# Shaping an antibody Fv against a bacterial Ig-like domain

The surface covered by the antibody consisted mostly of β-strands and their adjoining loops, rich in polar and charged side chains, with a few hydrophobic ones among them. It belonged to an Ig-like domain-containing protein from Bacillota.

Target sequence: MIYSGDTVRLKCHFKSLNGQSVDPTNPTLTTYDTDQTQIEQINLDDTNKEDVGVYFVDYQVPDDKQKIIFEFRGEHNSNPIVVRDSLEIKFN

Starting Fv: VH: QVQLVQSGAEVKKPGSSVKVSCKASGGDFKKFRLSWVRQAPGQGLEYLGEVFVGSDNTNYNKKFKGRVTITADKSTSTAYMELSSLRSEDTAVYYCARFTRVGLNDGNAEDYWGQGTMVTVSS VL: DVVMTQSPLSLPVTLGQPASISCRSSQSLLNIFGLNSLNWFQQRPGQSPRRLIYKGSDRVSGVPDRFSGSGSGTDFTLKISRVEAEDVGVYYCMQSLQPPDTFGQGTKLEIK

All structures and outcomes were computed, and none was measured by experiment. Each step mutated the best design so far, called the template. Residues were numbered sequentially along each chain, without an antibody numbering scheme.

## Step 1: Heavy-chain Ser55Met

Heavy-chain Ser55, in CDR-H2, hydrogen-bonded to target Glu40. With methionine there, predicted affinity was greatly lowered relative to the template. No reliable bound structure emerged, but a longer, nonpolar side chain presumably could not replace the hydroxyl's bond.

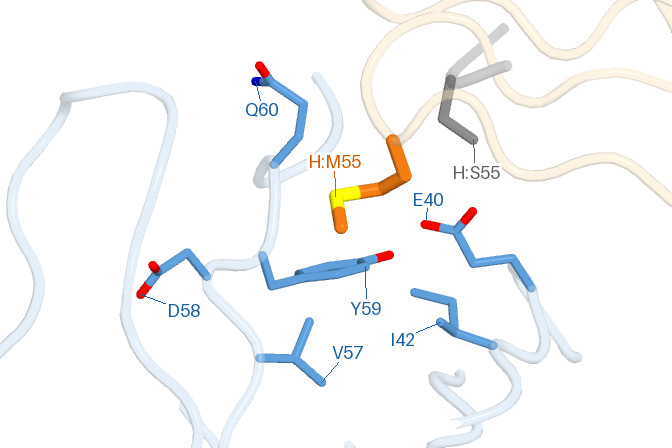
Heavy-chain Ser55Met near target Glu40, Ile42 and Tyr59, with the old side chain gray, the new one orange and target residues blue. These views use one predicted model apiece and draw its polar contacts as dashes; only those that persist from model to model count as bonds in the text.

## Step 2: Heavy-chain Asn57Tyr, light-chain Phe33His/Gln98Leu/Pro99Gln

Heavy-chain Asn57 bonded to the target's Gln41 backbone and touched Ile42. In the light chain, Phe33 lay against target Tyr32, Gln36 and Ile69, Gln98 met target Asn26 and Glu75, and Pro99 rested on target Thr28 and Gln41.

In predicted binding, the mutations made the antibody far inferior to the template. Its placement was uncertain, and no single mutation could be blamed.

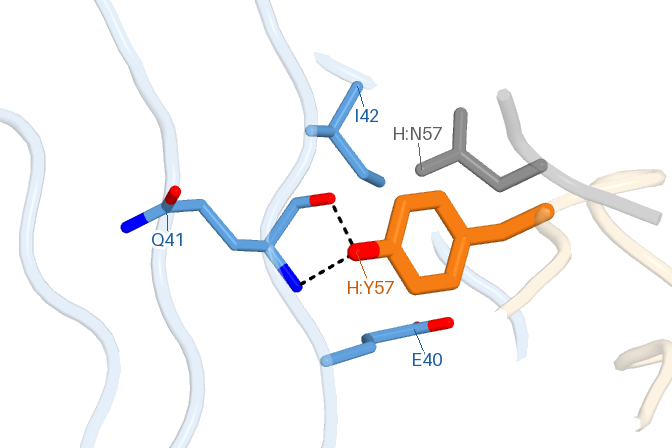
Heavy-chain Asn57Tyr beside target Glu40, Gln41 and Ile42.

## Step 3: Light-chain Leu97Arg/Pro99Asn

In CDR-L3, Leu97 leaned on target Arg73, and Pro99 on target Thr28 and Gln41. The variant was expected to lose much of its affinity. Its contacts could not be established, though repulsion from target Arg73 and loss of proline's rigidity were both plausible causes.

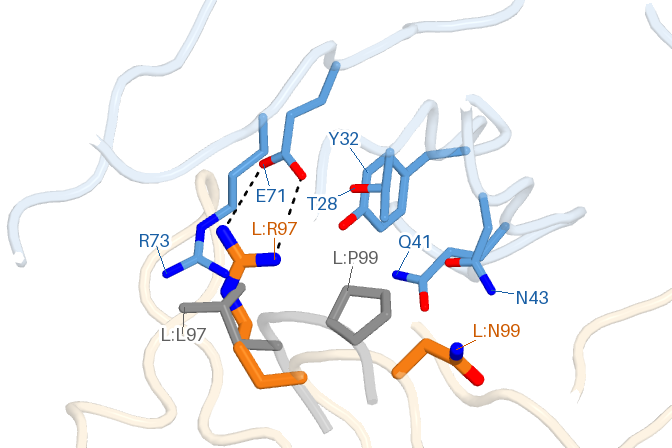
Light-chain Leu97Arg/Pro99Asn with target Thr28, Gln41 and Arg73.

## Step 4: Light-chain Gln27Val/Gln98Arg

Gln27, in CDR-L1, hydrogen-bonded to target Glu75. Gln98, in CDR-L3, touched the same glutamate and bonded to the target's Asn26 backbone. Modelled binding was stronger than the template's, and this variant became the template.

Light-chain Val27 made no steady contact. Light-chain Arg98 kept the backbone bond and added a hydrogen bond to target Thr28 and a salt bridge to Glu75, while lying against the target's like-charged Arg73. Among other gains, heavy-chain Lys31 paired with target Asp63. The new bonds probably outweighed the repulsion, although neither mutation was tested alone.

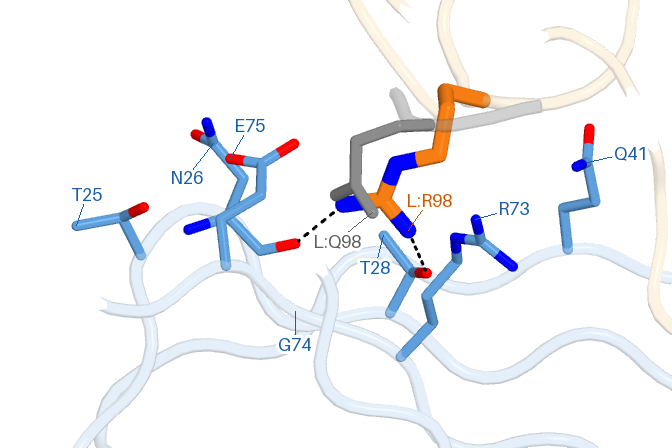
Light-chain Gln98Arg among target Asn26, Thr28, Arg73 and Glu75.

## Step 5: Heavy-chain Asn57Trp, light-chain Leu35Asn/Ser96His/Arg98Asn

Heavy-chain Asn57 touched target Ile42. In the light chain, Leu35 grazed target Gln36, the Ser96 backbone bonded to target Gln38, and Arg98 held the contacts just described. Much weaker binding was computed, with no dependable structure. Added bulk or the lost salt bridge may have contributed.

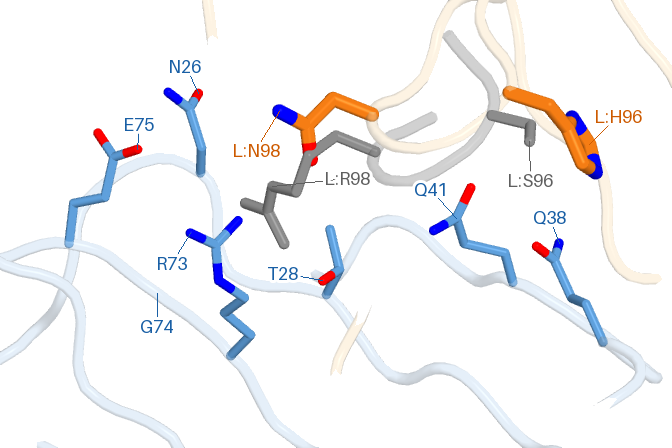
Light-chain Ser96His/Arg98Asn with target Gln38, Arg73 and Glu75.

## Step 6: Heavy-chain Phe52Thr/Gly103Ser, light-chain Leu30Gln/Ile32Lys

Heavy-chain Phe52 covered target Glu40 and Gln41, and the heavy-chain Gly103 backbone bonded to target Thr37. Light-chain Leu30 brushed target Arg73, while light-chain Ile32 nestled against target Tyr32, Glu71 and Arg84.

Predicted affinity fell far below the template's. The binding geometry remained unresolved, but lost hydrophobic packing was one possible cause.

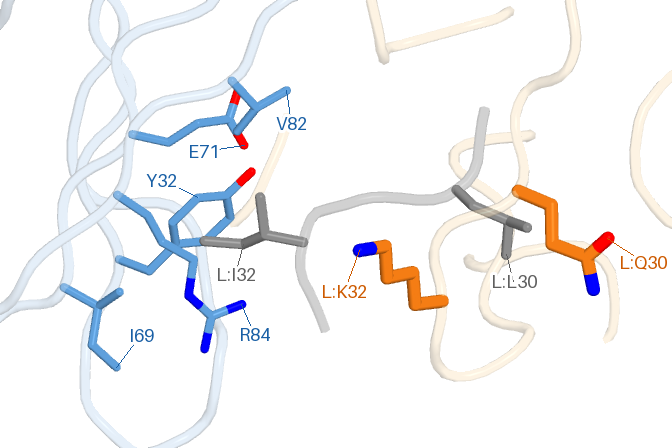
Light-chain Leu30Gln/Ile32Lys, laid onto the template's pose, near target Tyr32, Glu71 and Arg84.

## Step 7: Heavy-chain Glu50Asp, light-chain Arg98Asn

Heavy-chain Glu50, in CDR-H2, had no steady target contact, whereas light-chain Arg98 bonded to target Asn26, Thr28 and Glu75. The pair made the antibody far inferior in predicted binding.

Heavy-chain Asp50 likewise found no partner, and light-chain Asn98 only skimmed the surface. Bonds to target Thr37 and Gln38 disappeared, though one to Ile39 appeared. Short, neutral asparagine probably could not stand in for arginine, but the aspartate may also have mattered.

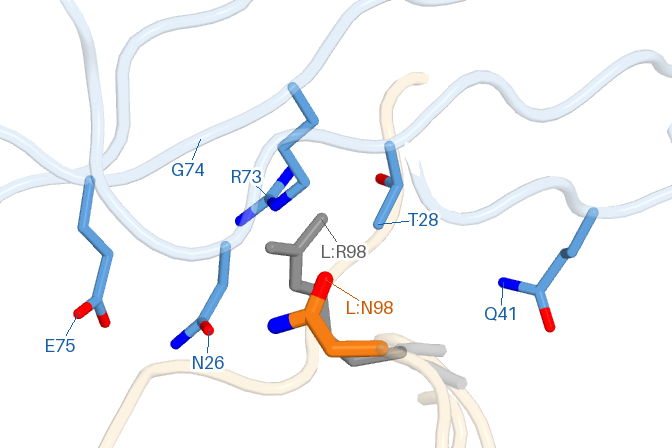
Light-chain Arg98Asn near target Asn26, Thr28 and Glu75.

## Step 8: Light-chain Phe33Val

The Phe33 ring in CDR-L1 lay against target Tyr32, Gln36 and Ile69. The valine variant was predicted to lose a great deal of affinity. No trustworthy complex was obtained, but valine is also hydrophobic, which suggested that this patch needed the ring's reach or flat face.

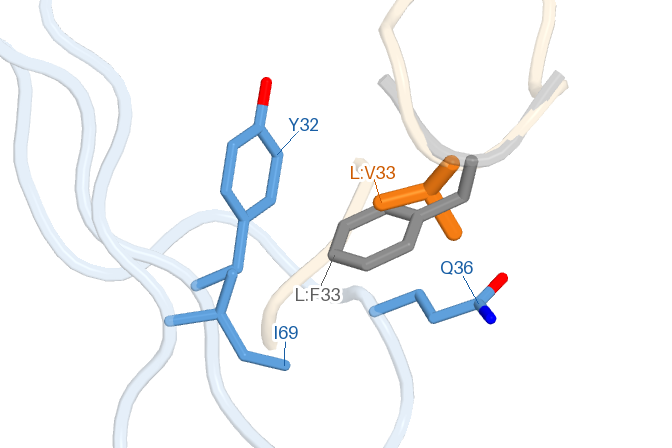
Light-chain Phe33Val, laid onto the template's pose, beside target Tyr32, Gln36 and Ile69.

## Step 9: Heavy-chain Val102Pro

Val102, in CDR-H3, only grazed target Gln36 and Thr37. The variant's modelled binding was stronger than the template's, and proline was carried forward.

Proline touched the same residues just as lightly. However, heavy-chain Arg101 gained a backbone-to-backbone bond with target Gln38, and heavy-chain Asn105 reached target Asp35, while light-chain Arg98 lost its bonds to target Asn26 and Thr28. Proline may have helped by holding the loop in a suitable shape.

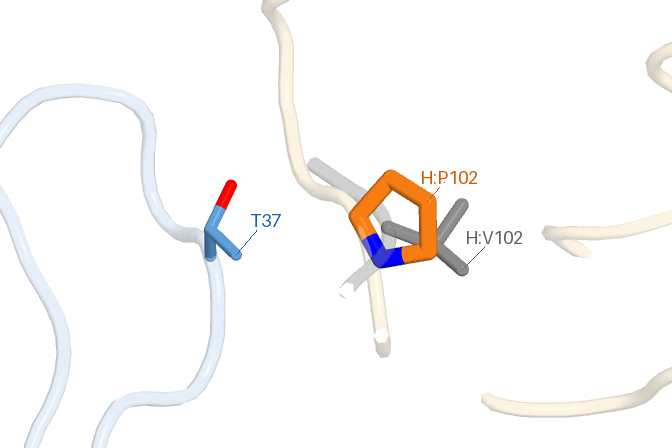
Heavy-chain Val102Pro beside target Thr37.

## Step 10: Light-chain Arg98Phe

In this template, light-chain Arg98 lay against target Arg73 despite their like charges. Much weaker binding was computed for phenylalanine. The ring kept that packing without the repulsion, so these contacts did not explain the loss. Arginine's ability to reach nearby polar groups may still have counted.

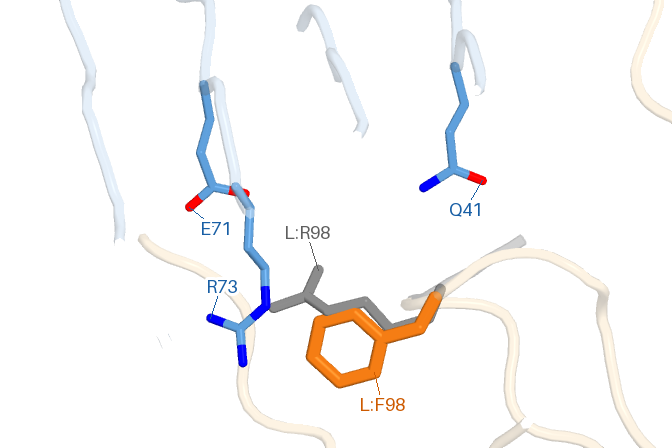
Light-chain Arg98Phe with target Gln41, Glu71 and Arg73.

## Step 11: Light-chain Leu35Tyr

Leu35, in CDR-L1, made only glancing contact with target Gln36. With tyrosine, predicted affinity was neither clearly raised nor lowered, and the template stayed. Tyrosine packed against that glutamine and bonded to its backbone, and further contacts appeared elsewhere. The cost of displacing water perhaps offset these gains.

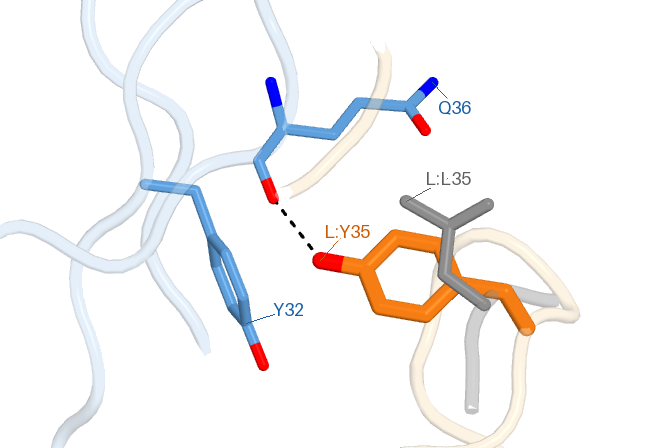
Light-chain Leu35Tyr beside target Tyr32 and Gln36.

## Step 12: Heavy-chain Leu104Gln, light-chain Ser37Thr

Heavy-chain Leu104 shared a backbone bond with target Asp35 and touched Gln36, while light-chain Ser37 had no lasting contact. The mutations left predicted binding on par with the template and were not kept. Glutamine preserved both contacts and threonine made none, suggesting that leucine's hydrophobicity mattered little here.

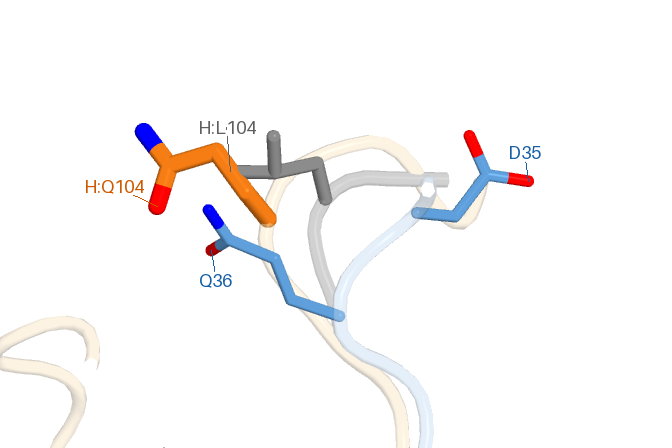
Heavy-chain Leu104Gln beside target Asp35 and Gln36.

## Step 13: Heavy-chain Phe52His

Phe52, in CDR-H2, rested on target Glu40 and Gln41. The histidine variant was expected to keep roughly the same affinity, so the template was retained. Histidine touched only target Glu40, and a smaller, more polar ring apparently sufficed on this polar surface.

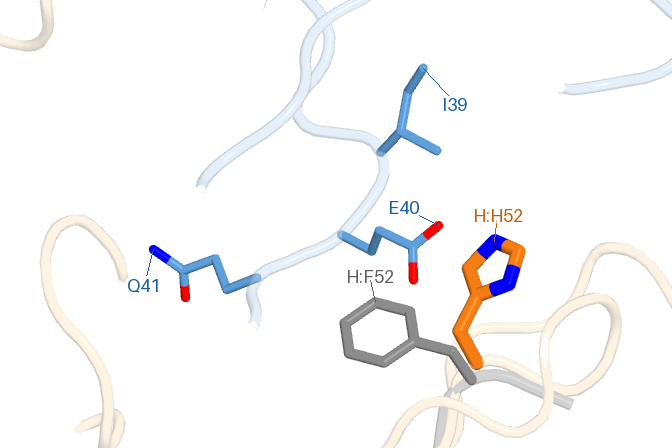
Heavy-chain Phe52His with target Ile39, Glu40 and Gln41.

## Step 14: Heavy-chain Arg33Leu/Phe52Ile, light-chain Leu97Tyr/Arg98Lys

Heavy-chain Arg33, in CDR-H1, hydrogen-bonded to target Gln38 and Gln41, and heavy-chain Phe52 covered target Glu40 and Gln41. In the light chain, the Leu97 backbone bonded to target Gln41, and Arg98 touched target Arg73.

Modelled binding was far weaker than the template's, with no credible arrangement of the complex. Leucine could not supply the side-chain bonds of heavy-chain Arg33, but any of the mutations might have been responsible.

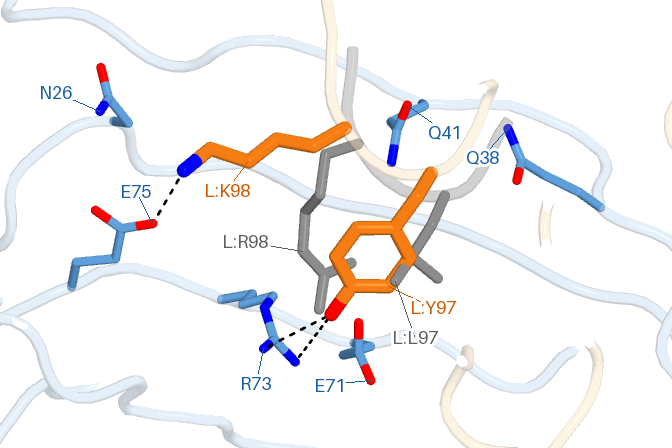
Light-chain Leu97Tyr/Arg98Lys near target Gln41, Arg73 and Glu75.

## Step 15: Heavy-chain Lys30Ser/Pro102Val, light-chain Ile32Phe/Arg98Gln

In the heavy chain, Lys30 brushed target Asp63, and Pro102 grazed target Gln36 and Thr37. In the light chain, Ile32 engaged target Tyr32, Glu71 and Arg84, and Arg98 touched target Arg73. Much weaker binding was computed.

Heavy-chain Ser30 lost contact, while heavy-chain Val102 and light-chain Gln98 touched the target only lightly. Light-chain Phe32 traded target Glu71 for Ile69 and lost the backbone bond to Arg84. Undoing two previously retained mutations plausibly contributed, though their effects were not isolated.

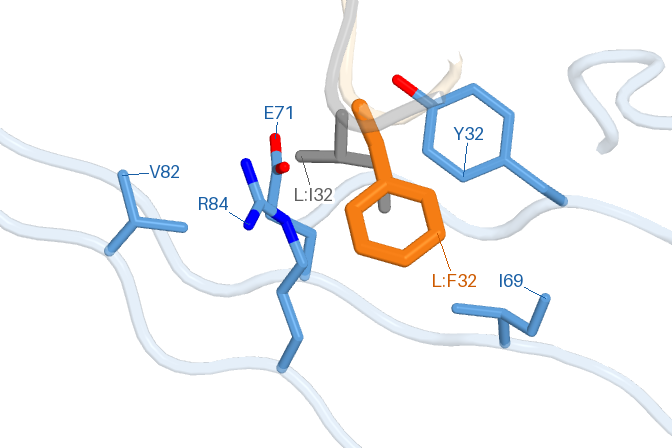
Light-chain Ile32Phe among target Tyr32, Ile69, Glu71 and Arg84.

## Step 16: Heavy-chain Thr100Ile/Arg101Gln/Leu104Gln, light-chain Asp101Arg

Heavy-chain Arg101 and Leu104 shared backbone bonds with target Gln38 and Asp35, respectively. Heavy-chain Thr100 and light-chain Asp101 had no steady target contact. Predicted affinity was raised, and the variant became the template.

In the heavy chain, Gln101 bonded to the backbone of target Gln38 and Ile39, Pro102 paired its backbone with target Gln38, and Gln104 made only light contact. Heavy-chain Ile100 and light-chain Arg101 did not engage the target. CDR-H3 seemed to have shifted its grip toward target Gln38, but no single mutation could be credited.

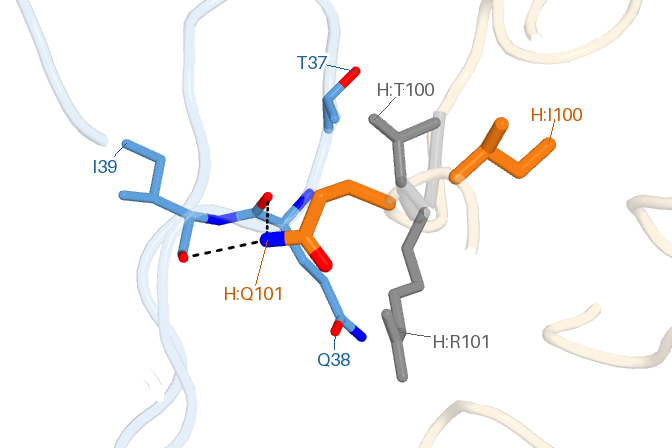
Heavy-chain Thr100Ile/Arg101Gln near target Thr37, Gln38 and Ile39.

## What the target wanted from a binder

The best design came from step 16 and was predicted to bind far better than the start. It carried heavy-chain Thr100Ile/Arg101Gln/Val102Pro/Leu104Gln and light-chain Gln27Val/Gln98Arg/Asp101Arg.

Final Fv: VH: QVQLVQSGAEVKKPGSSVKVSCKASGGDFKKFRLSWVRQAPGQGLEYLGEVFVGSDNTNYNKKFKGRVTITADKSTSTAYMELSSLRSEDTAVYYCARFIQPGQNDGNAEDYWGQGTMVTVSS VL: DVVMTQSPLSLPVTLGQPASISCRSSVSLLNIFGLNSLNWFQQRPGQSPRRLIYKGSDRVSGVPDRFSGSGSGTDFTLKISRVEAEDVGVYYCMQSLRPPRTFGQGTKLEIK

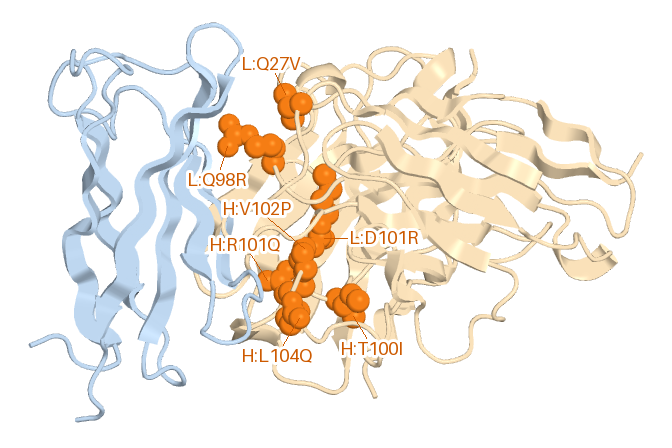
The final complex, with the target pale blue, the antibody pale orange and side chains that differ from the start as orange spheres.

In the light chain, the predictions favored a long, positive arginine at 98, within reach of target Asn26, Thr28 and Glu75. They also favored a large ring at 33 against target Tyr32 and Ile69. Light-chain Ile32 and Pro99 supplied further packing, although they were only mutated in combinations.

In the heavy chain, they favored proline at 102, in a loop that hydrogen-bonded to the backbone of target Gln38 and Ile39. Polar side chains at heavy-chain 33, 55, 57 and 59 bonded along target Gln38 to Asn43, and either phenylalanine or histidine served at heavy-chain 52.

The clearest mutations to avoid, on these predictions, were heavy-chain Ser55Met and light-chain Phe33Val and Arg98Phe. Each either removed a polar side chain from among polar partners or shrank a well-packed ring. Extra contacts alone, as with light-chain Tyr35, did not ensure better predicted binding.